The target is the flagellar protein FliJ.

Target sequence: MNTRTLNMIFKLKEWEEELEKQKFAKIMSDRRKIEMYMRELEERFSSGFSSCSFFTSEELTSIYNEIQYLIAQLMETEKILQKIDEELEKQRQAYEEAFKEKKKIEQLNDKLIGKIKNEREKLEEKIAADIFTSRIRSG

Starting minibinder: MSREEIIKKIDDAFEKLFDIVEDIEENGDDDEELKEKIRILLKELIALLKELVKVIRSKGKDDDDDQ

Predicted starting complex, target first:
Amino acid sequence: MNTRTLNMIFKLKEWEEELEKQKFAKIMSDRRKIEMYMRELEERFSSGFSSCSFFTSEELTSIYNEIQYLIAQLMETEKILQKIDEELEKQRQAYEEAFKEKKKIEQLNDKLIGKIKNEREKLEEKIAADIFTSRIRSG
Amino acid sequence: MSREEIIKKIDDAFEKLFDIVEDIEENGDDDEELKEKIRILLKELIALLKELVKVIRSKGKDDDDDQ
């Protein structure tokens, strides 16, 4: 395997890691939106009760319906949060595996670069020695 | 208290509220005792709804913010 092939494999692994990071960020963004929606529901809920100083049967029915709607939304949001938590754990595990592969390839690349440098230094030493030896014999 | 128990208590509190409001509408009587019963039920409803939010959120992680 040559240096160019190793560098290409490393770039592919970096790209895979970046894709997993983007999935992770997208899921986290969705979770933040859901958490903000839950806070908005809680605030509307508190505001709706505190504004009720007089009520008719019609007003009480309206408040009941709003509360039933909020309860249904809270339950649905919890289901979505649970699904996102499961996906976050799967993505975290996939990210860790991609990171391990990246470090493995980086270590191989570092060894190859070091080997190439050592071989170049040995060749330069041999050429200098051959020039010196050739000048002694001719001379 | 479970999520289902809290929801049932919310429904029960609303049933009591409807009974009081119907009684006031039928008799036209708006005395201080009925007003106090309504206040107690509204405070109970607010507490039950806050508890329901806590029960639902406890699966995701508790939040120690002073909200």
């Amino acid at each position: 395997m040559n240096t160019r092939t190793l560098n290409m494999i490393f770039k592919l692994k970096e790209w895979e890691e970046e894709l997993e990071k983007q999935k992770f960020a997208k899921i986290m963004s969705d979770r933040r939106k859901i958490e903000m929606y839950m806070r908005e529901l809680e605030e509307r809920f508190s505001s709706g009760f505190s504004s009720c100083s007089f009520f008719t049967s019609e007003e009480l029915t309206s408040i009941y319906n709003e509360i039933q709607y909020l309860i249904a939304q809270l339950m649905e949001t919890e289901k979505i949060l649970q699904k996102i938590d499961e996906e976050l754990e799967k993505q975290r595990q996939a990210y860790e595996e991609a990171f391990k592969e990246k470090k493995k390839i980086e270590q191989l690349n570092d060894k190859l670069i070091g080997k190439i440098k050592n071989e170049r230094e040995k060749l330069e030493e041999k050429i200098a020695a051959d020039i010196f030896t050739s000048r002694i014999r001719s001379g | 208290m479970s999520r289902e128990e809290i929801i049932k208590k919310i429904d029960d509190a609303f049933e009591k509220l409807f009974d009081i409001v119907e009684d006031i509408e039928e008799n036209g009587d708006d005395d201080e005792e009925l007003k106090e019963k309504i206040r107690i039920l509204l405070k109970e409803l607010i507490a039950l709804l806050k508890e329901l939010v806590k029960v639902i959120r406890s699966k995701g992680k508790d939040d120690d913010d002073d909200q």

All structures and outcomes here are computed predictions, untested by experiment.

We begin by changing the binder from L to A at position 42, on its second helix, and the design is predicted to bind better. Leucine touches the target's F49, while alanine meets both F45 and F49. A smaller side chain may let the helix settle closer to these aromatic rings. This becomes the running best.

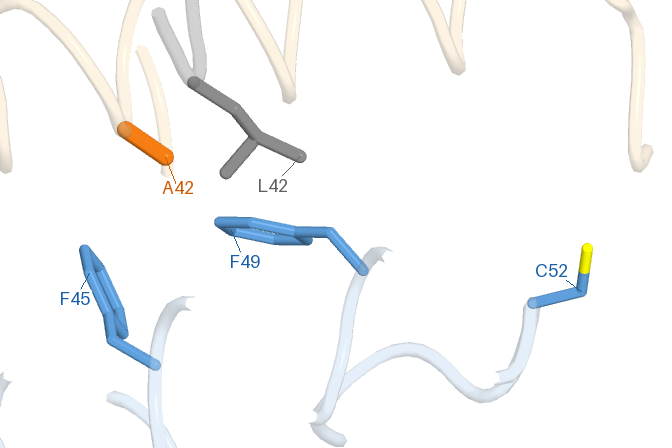
L to A at position 42, with the old side chain gray, the new one orange and target F45, F49 and C52 blue. Each close-up shows one of several predicted models, with close polar atoms joined by dashes; the text counts only contacts that most of the models share.

One turn along, I to A at position 46 leaves predicted binding about the same. Isoleucine rests against target E42 and F45, and alanine keeps only E42, so the extra bulk seems dispensable here. The running best stays as it is.

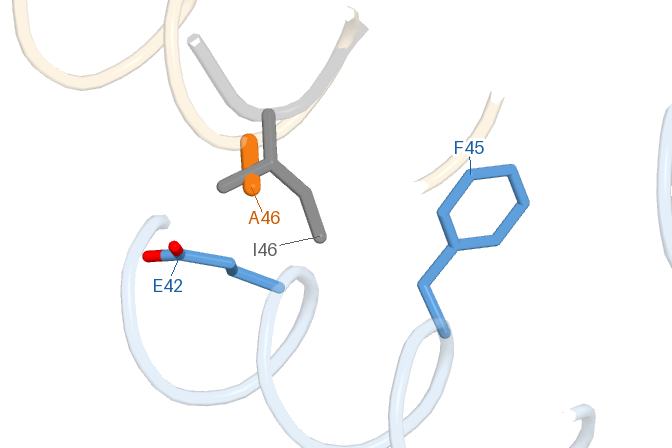
I to A at position 46, beside target E42 and F45.

With K to R at position 54, the design is predicted to bind about as well as the running best. Neither side chain makes steady contact with FliJ, and both are positive, which probably explains the indifference. The change is not kept.

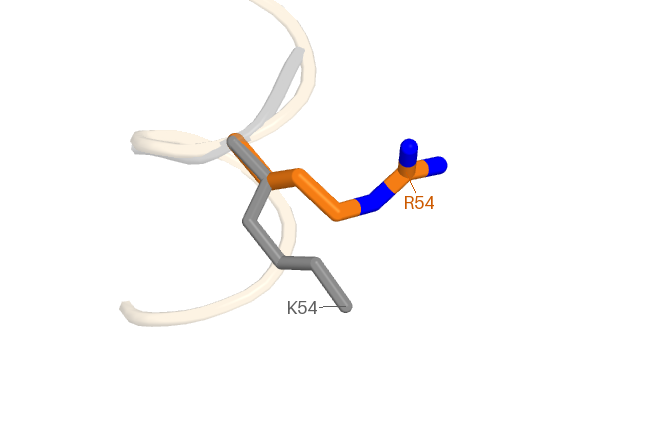
K to R at position 54, with no target residue close enough to show.

The next design combines V to I at position 53, I to V at position 56, R to A at position 57 and Q to N at position 67. It is predicted to bind worse. Residue 53 moves from target E35 and L74 to M38 and R39, residue 56 gives up target M75 and E78, and residue 57 loses its salt bridge to target E35. Residue 67 has no steady partner either way. Thinner packing at 56 could contribute, but we cannot separate the changes.

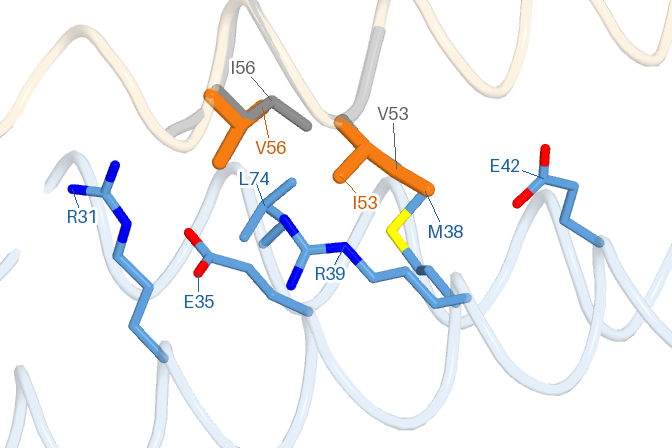
I to V at position 56 and V to I at position 53 near target R31, E35, M38, R39 and L74, with the old binder laid onto the new pose.

Now take R to M at position 3, F to M at position 18, I to H at position 46 and K to S at position 61. Predicted binding is worse. Methionine at 18 loses the ring's contact with target Y64, and histidine at 46 hydrogen-bonds to target E42 but leaves F45. Residue 3 still meets target M75, while residue 61 hardly engages FliJ. Lost aromatic packing is one plausible cause.

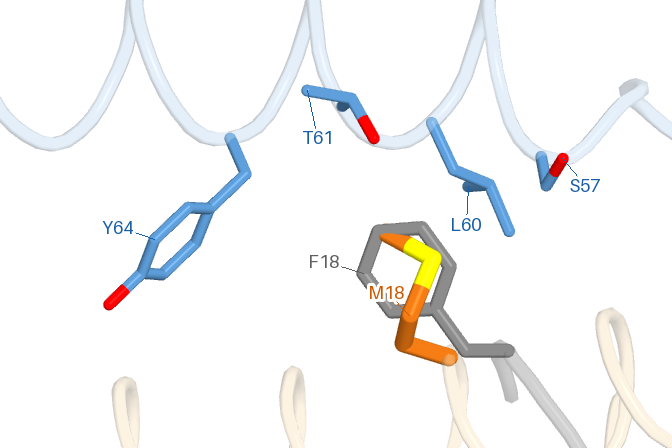
F to M at position 18, among target S57, L60, T61 and Y64.

On its own, R to F at position 3 gives a design predicted to bind worse. The ring, near the start of the first helix, keeps target M75 and adds L74. Elsewhere, though, binder V21, A42 and I56 lose target T56, F45 and E78, respectively. The local gain may disturb the wider fit.

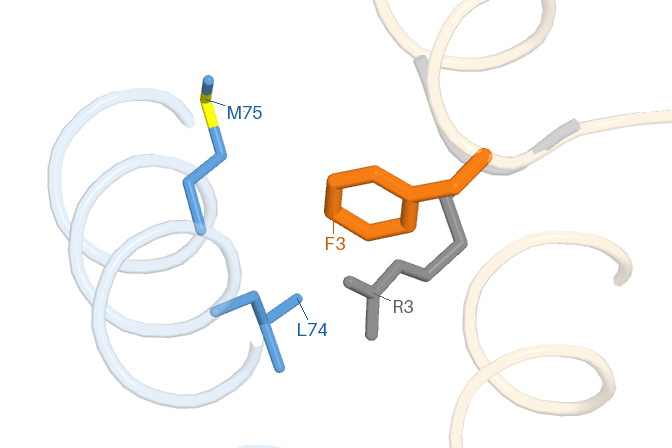
R to F at position 3 near target L74 and M75, with the old binder laid onto the new pose.

Changing I to L at position 56 makes predicted binding worse. Isoleucine lies against target L74, M75 and E78. Leucine retains only L74, although its backbone hydrogen-bonds to target R31. Since the two are the same size, the placement of the branch probably matters.

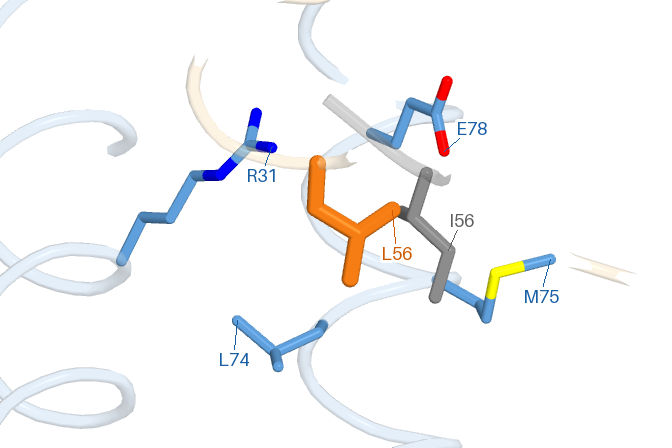
I to L at position 56, with target R31, L74, M75 and E78.

What about E to K at position 25, late in the first helix? This design is predicted to bind worse. Glutamate hydrogen-bonds to both the backbone and side chain of target S57, whereas lysine finds no lasting partner. Its charged amine cannot accept hydrogen bonds as a carboxylate does, so the change likely removes an anchor.

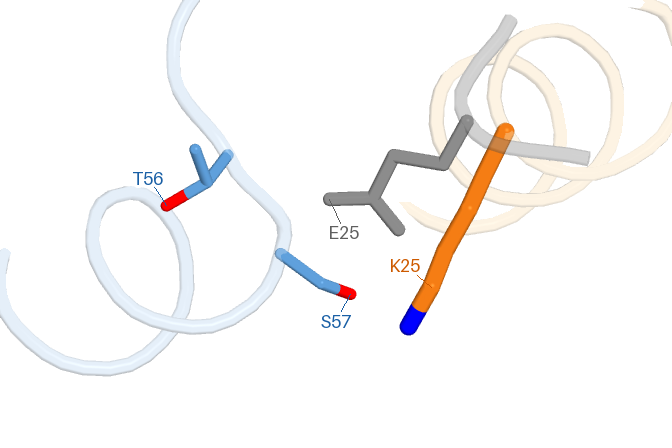
E to K at position 25, next to target T56 and S57.

Next come L to V at position 49, V to I at position 53, R to A at position 57 and K to G at position 59. The result is predicted to bind better. The pose shifts, and residue 49 trades target I67 for F45, while residue 53 keeps target L74 and exchanges E35 for M38 and E42. Alanine at 57 gives up the salt bridge to target E35, but also removes a positive charge beside target R31, to which its backbone now hydrogen-bonds. Residue 59 stays out of contact.

The same changes at 53 and 57 appear in an earlier losing design, so their company seems to matter. All four enter the running best.

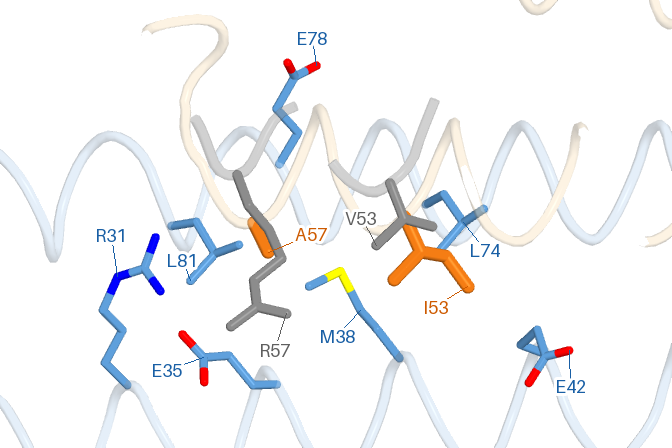
V to I at position 53 and R to A at position 57, near target R31, E35, M38, E42 and L74.

From there, F to V at position 18 is predicted to bind worse. Phenylalanine spans target L60, T61 and Y64, but valine reaches only L60. This patch appears to need a broad side chain, consistent with methionine's earlier loss of Y64.

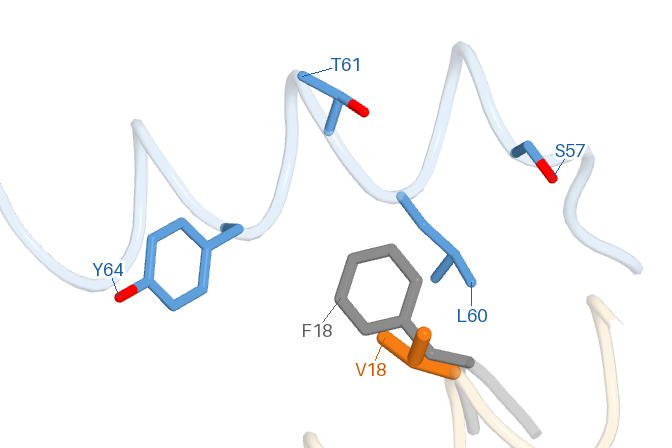
F to V at position 18, facing target S57, L60, T61 and Y64.

With I to Y at position 56, the prediction is for worse binding. Tyrosine keeps target L74, M75 and E78 and gains a backbone hydrogen bond to R31, but loses M38. Contacts also rearrange along the second helix, suggesting that the ring fits less comfortably than isoleucine.

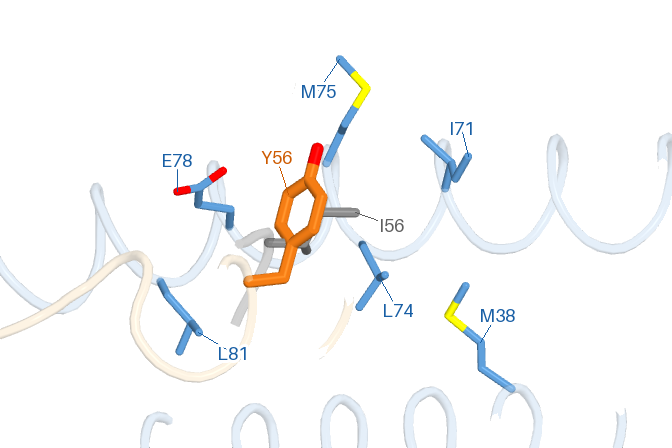
I to Y at position 56, among target M38, L74, M75 and E78.

Consider F to W at position 14, E to A at position 36, I to A at position 46 and V to L at position 49. This design is predicted to bind far worse. Tryptophan keeps the old ring's partners and adds target F45, while residue 49 switches from target F45 to I67. Alanine at 46 loses target F49, and residue 36 has no steady contact. Binder R3 also lets go of target M75 and E78. Larger residues at 14 and 49 may crowd the interface, though neither is tested alone.

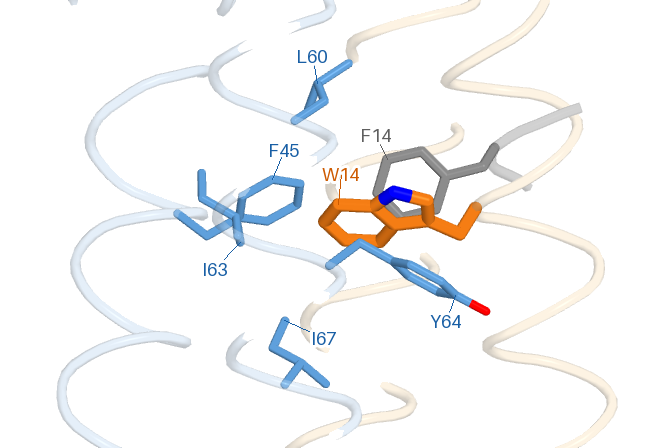
F to W at position 14, with target F45, L60, I63, Y64 and I67.

Another design brings D to E at position 23, I to L at position 24, N to A at position 27 and I to A at position 46. It is predicted to bind better. Leucine at 24 reaches target F55, a loop residue that isoleucine misses. Residue 46 moves from target S46 and F49 to F45 and F49, while 23 and 27 remain off the interface. Better coverage of these phenylalanines is a reasonable explanation, but no single change can take the credit. The running best now includes all four.

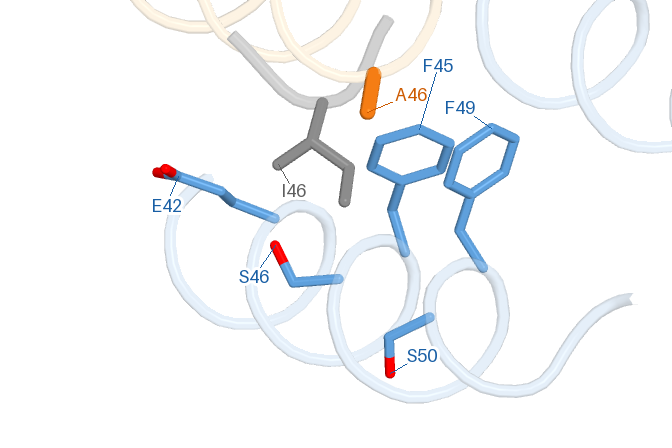
I to A at position 46, near target E42, F45, S46, F49 and S50.

We then have R to Y at position 3, V to H at position 21, A to W at position 46 and I to K at position 56. Predicted binding is far worse. The salt bridge to target E78 passes from residue 3 to residue 56, histidine hydrogen-bonds to the backbone of target F55, and tryptophan keeps target F49 but loses F45. The pose shifts, and binder L24 leaves target F55. The new polar contacts apparently cannot repay the disturbed packing.

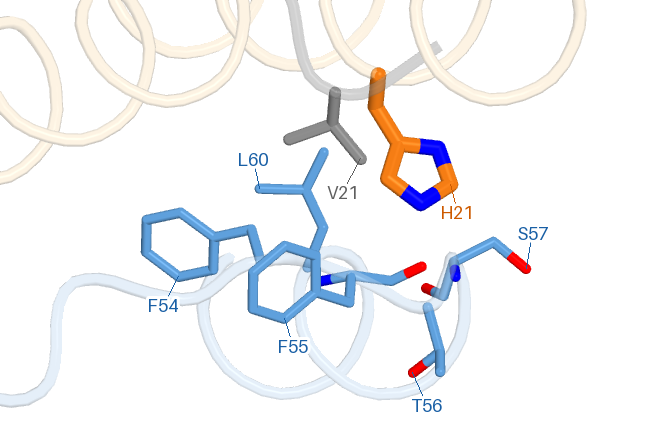
V to H at position 21, beside target F54, F55, T56, S57 and L60.

Combining R to Q at position 3, L to D at position 17, K to E at position 35 and L to H at position 52 yields a design predicted to bind far worse. Beforehand, residue 3 meets target M75 and E78, and the others meet target L60, F55 and L74, respectively. Afterwards, the binder cannot be placed reliably, so its contacts are unknown. Replacing two interface leucines with polar residues is a likely liability, since burying such groups strips them of water.

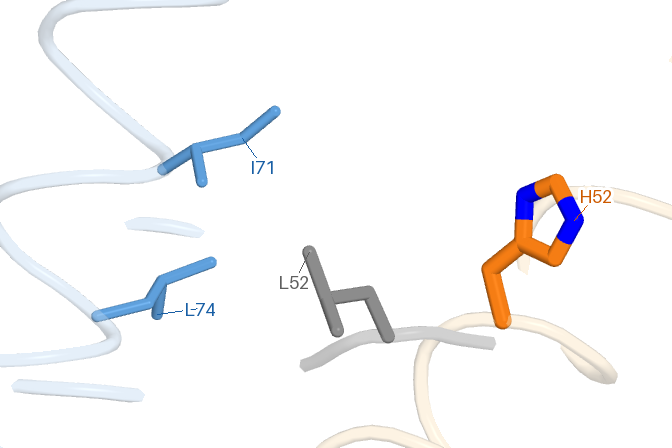
L to H at position 52 near target I71 and L74, with the variant laid onto the earlier pose.

Now we make R to K at position 3, F to W at position 14, D to A at position 19 and I to V at position 56. The design is predicted to bind worse. Lysine preserves the salt bridge to target E78, valine keeps isoleucine's partners, tryptophan adds a hydrogen bond to target Q68, and residue 19 stays clear of FliJ. These contacts do not explain the decline, though binder L45 and V49 both lose target I67.

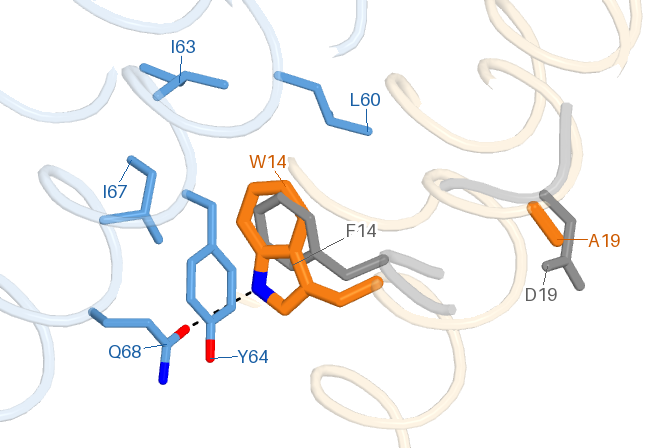
F to W at position 14 and D to A at position 19, with target L60, I63, Y64, I67 and Q68.

After I to L at position 7, predicted binding is essentially unchanged. The side chain swaps target M75 for I71, apparently an even trade between nonpolar partners. The running best keeps isoleucine.

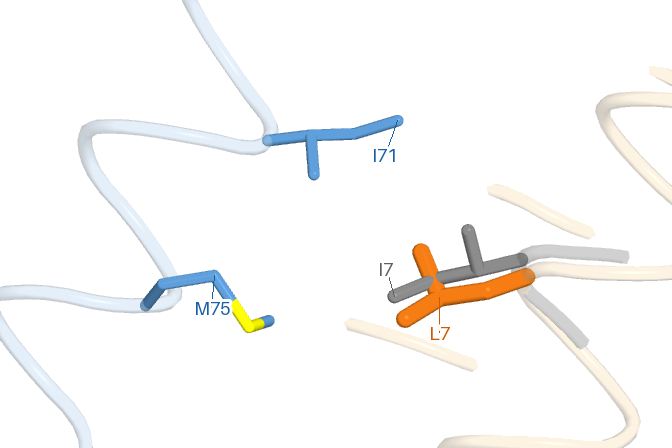
I to L at position 7, beside target I71 and M75.

With V to T at position 49, the design is predicted to bind far worse. Valine touches target F45 and I67, while threonine holds only F45, and binder L24 and K35 lose target F55. Threonine has nearly valine's shape, with a hydroxyl replacing a methyl, so the likely cost is a polar group in a hydrophobic site.

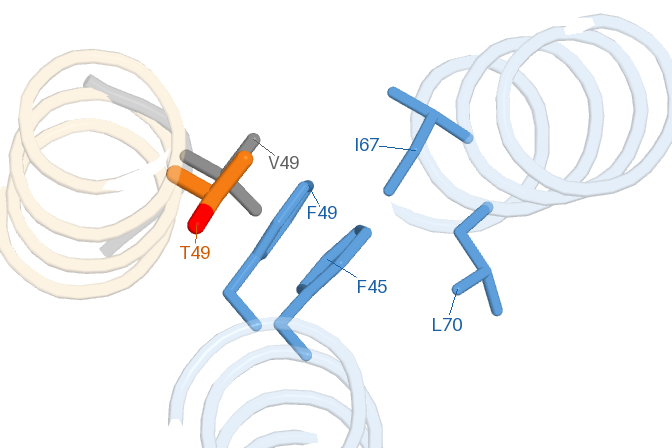
V to T at position 49, among target F45, F49, I67 and L70.

The best design overall is predicted to bind far better than the start. It carries forward E23, L24, A27, A42, A46, V49, I53, A57 and G59.

Its sequence: MSREEIIKKIDDAFEKLFDIVEELEEAGDDDEELKEKIRILAKELAALVKELIKVIASGGKDDDDDQ

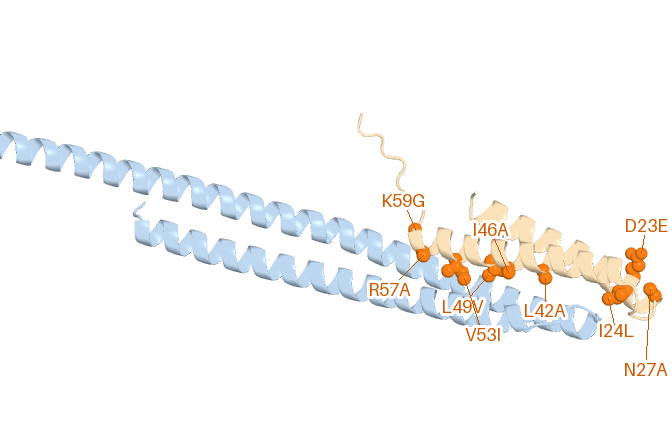
The final complex, with FliJ pale blue, the binder pale orange and side chains that differ from the start as orange spheres.

So what does FliJ want? The predictions favor a long hydrophobic face spread over two helices. On the first, binder F14 and F18 cover the patch around target L60 and Y64, supported by binder L17 and V21, while binder L24 reaches target F55. On the second, small alanines at 42 and 46 and a nonpolar valine at 49 suit the surface around target F45 and F49. Binder L52, I53 and I56 gather around target L74. Polar anchors sit at the ends, where binder E25 hydrogen-bonds to target S57 and binder R3 pairs with target E78.

The single changes argue against shrinking 18, reversing the charge at 25, adding a hydroxyl at 49, putting phenylalanine at 3, or reshaping the isoleucine at 56. Tryptophan at 14 or 46 and polar residues at 17 or 52 also look unfavorable, although that evidence comes only from combined changes.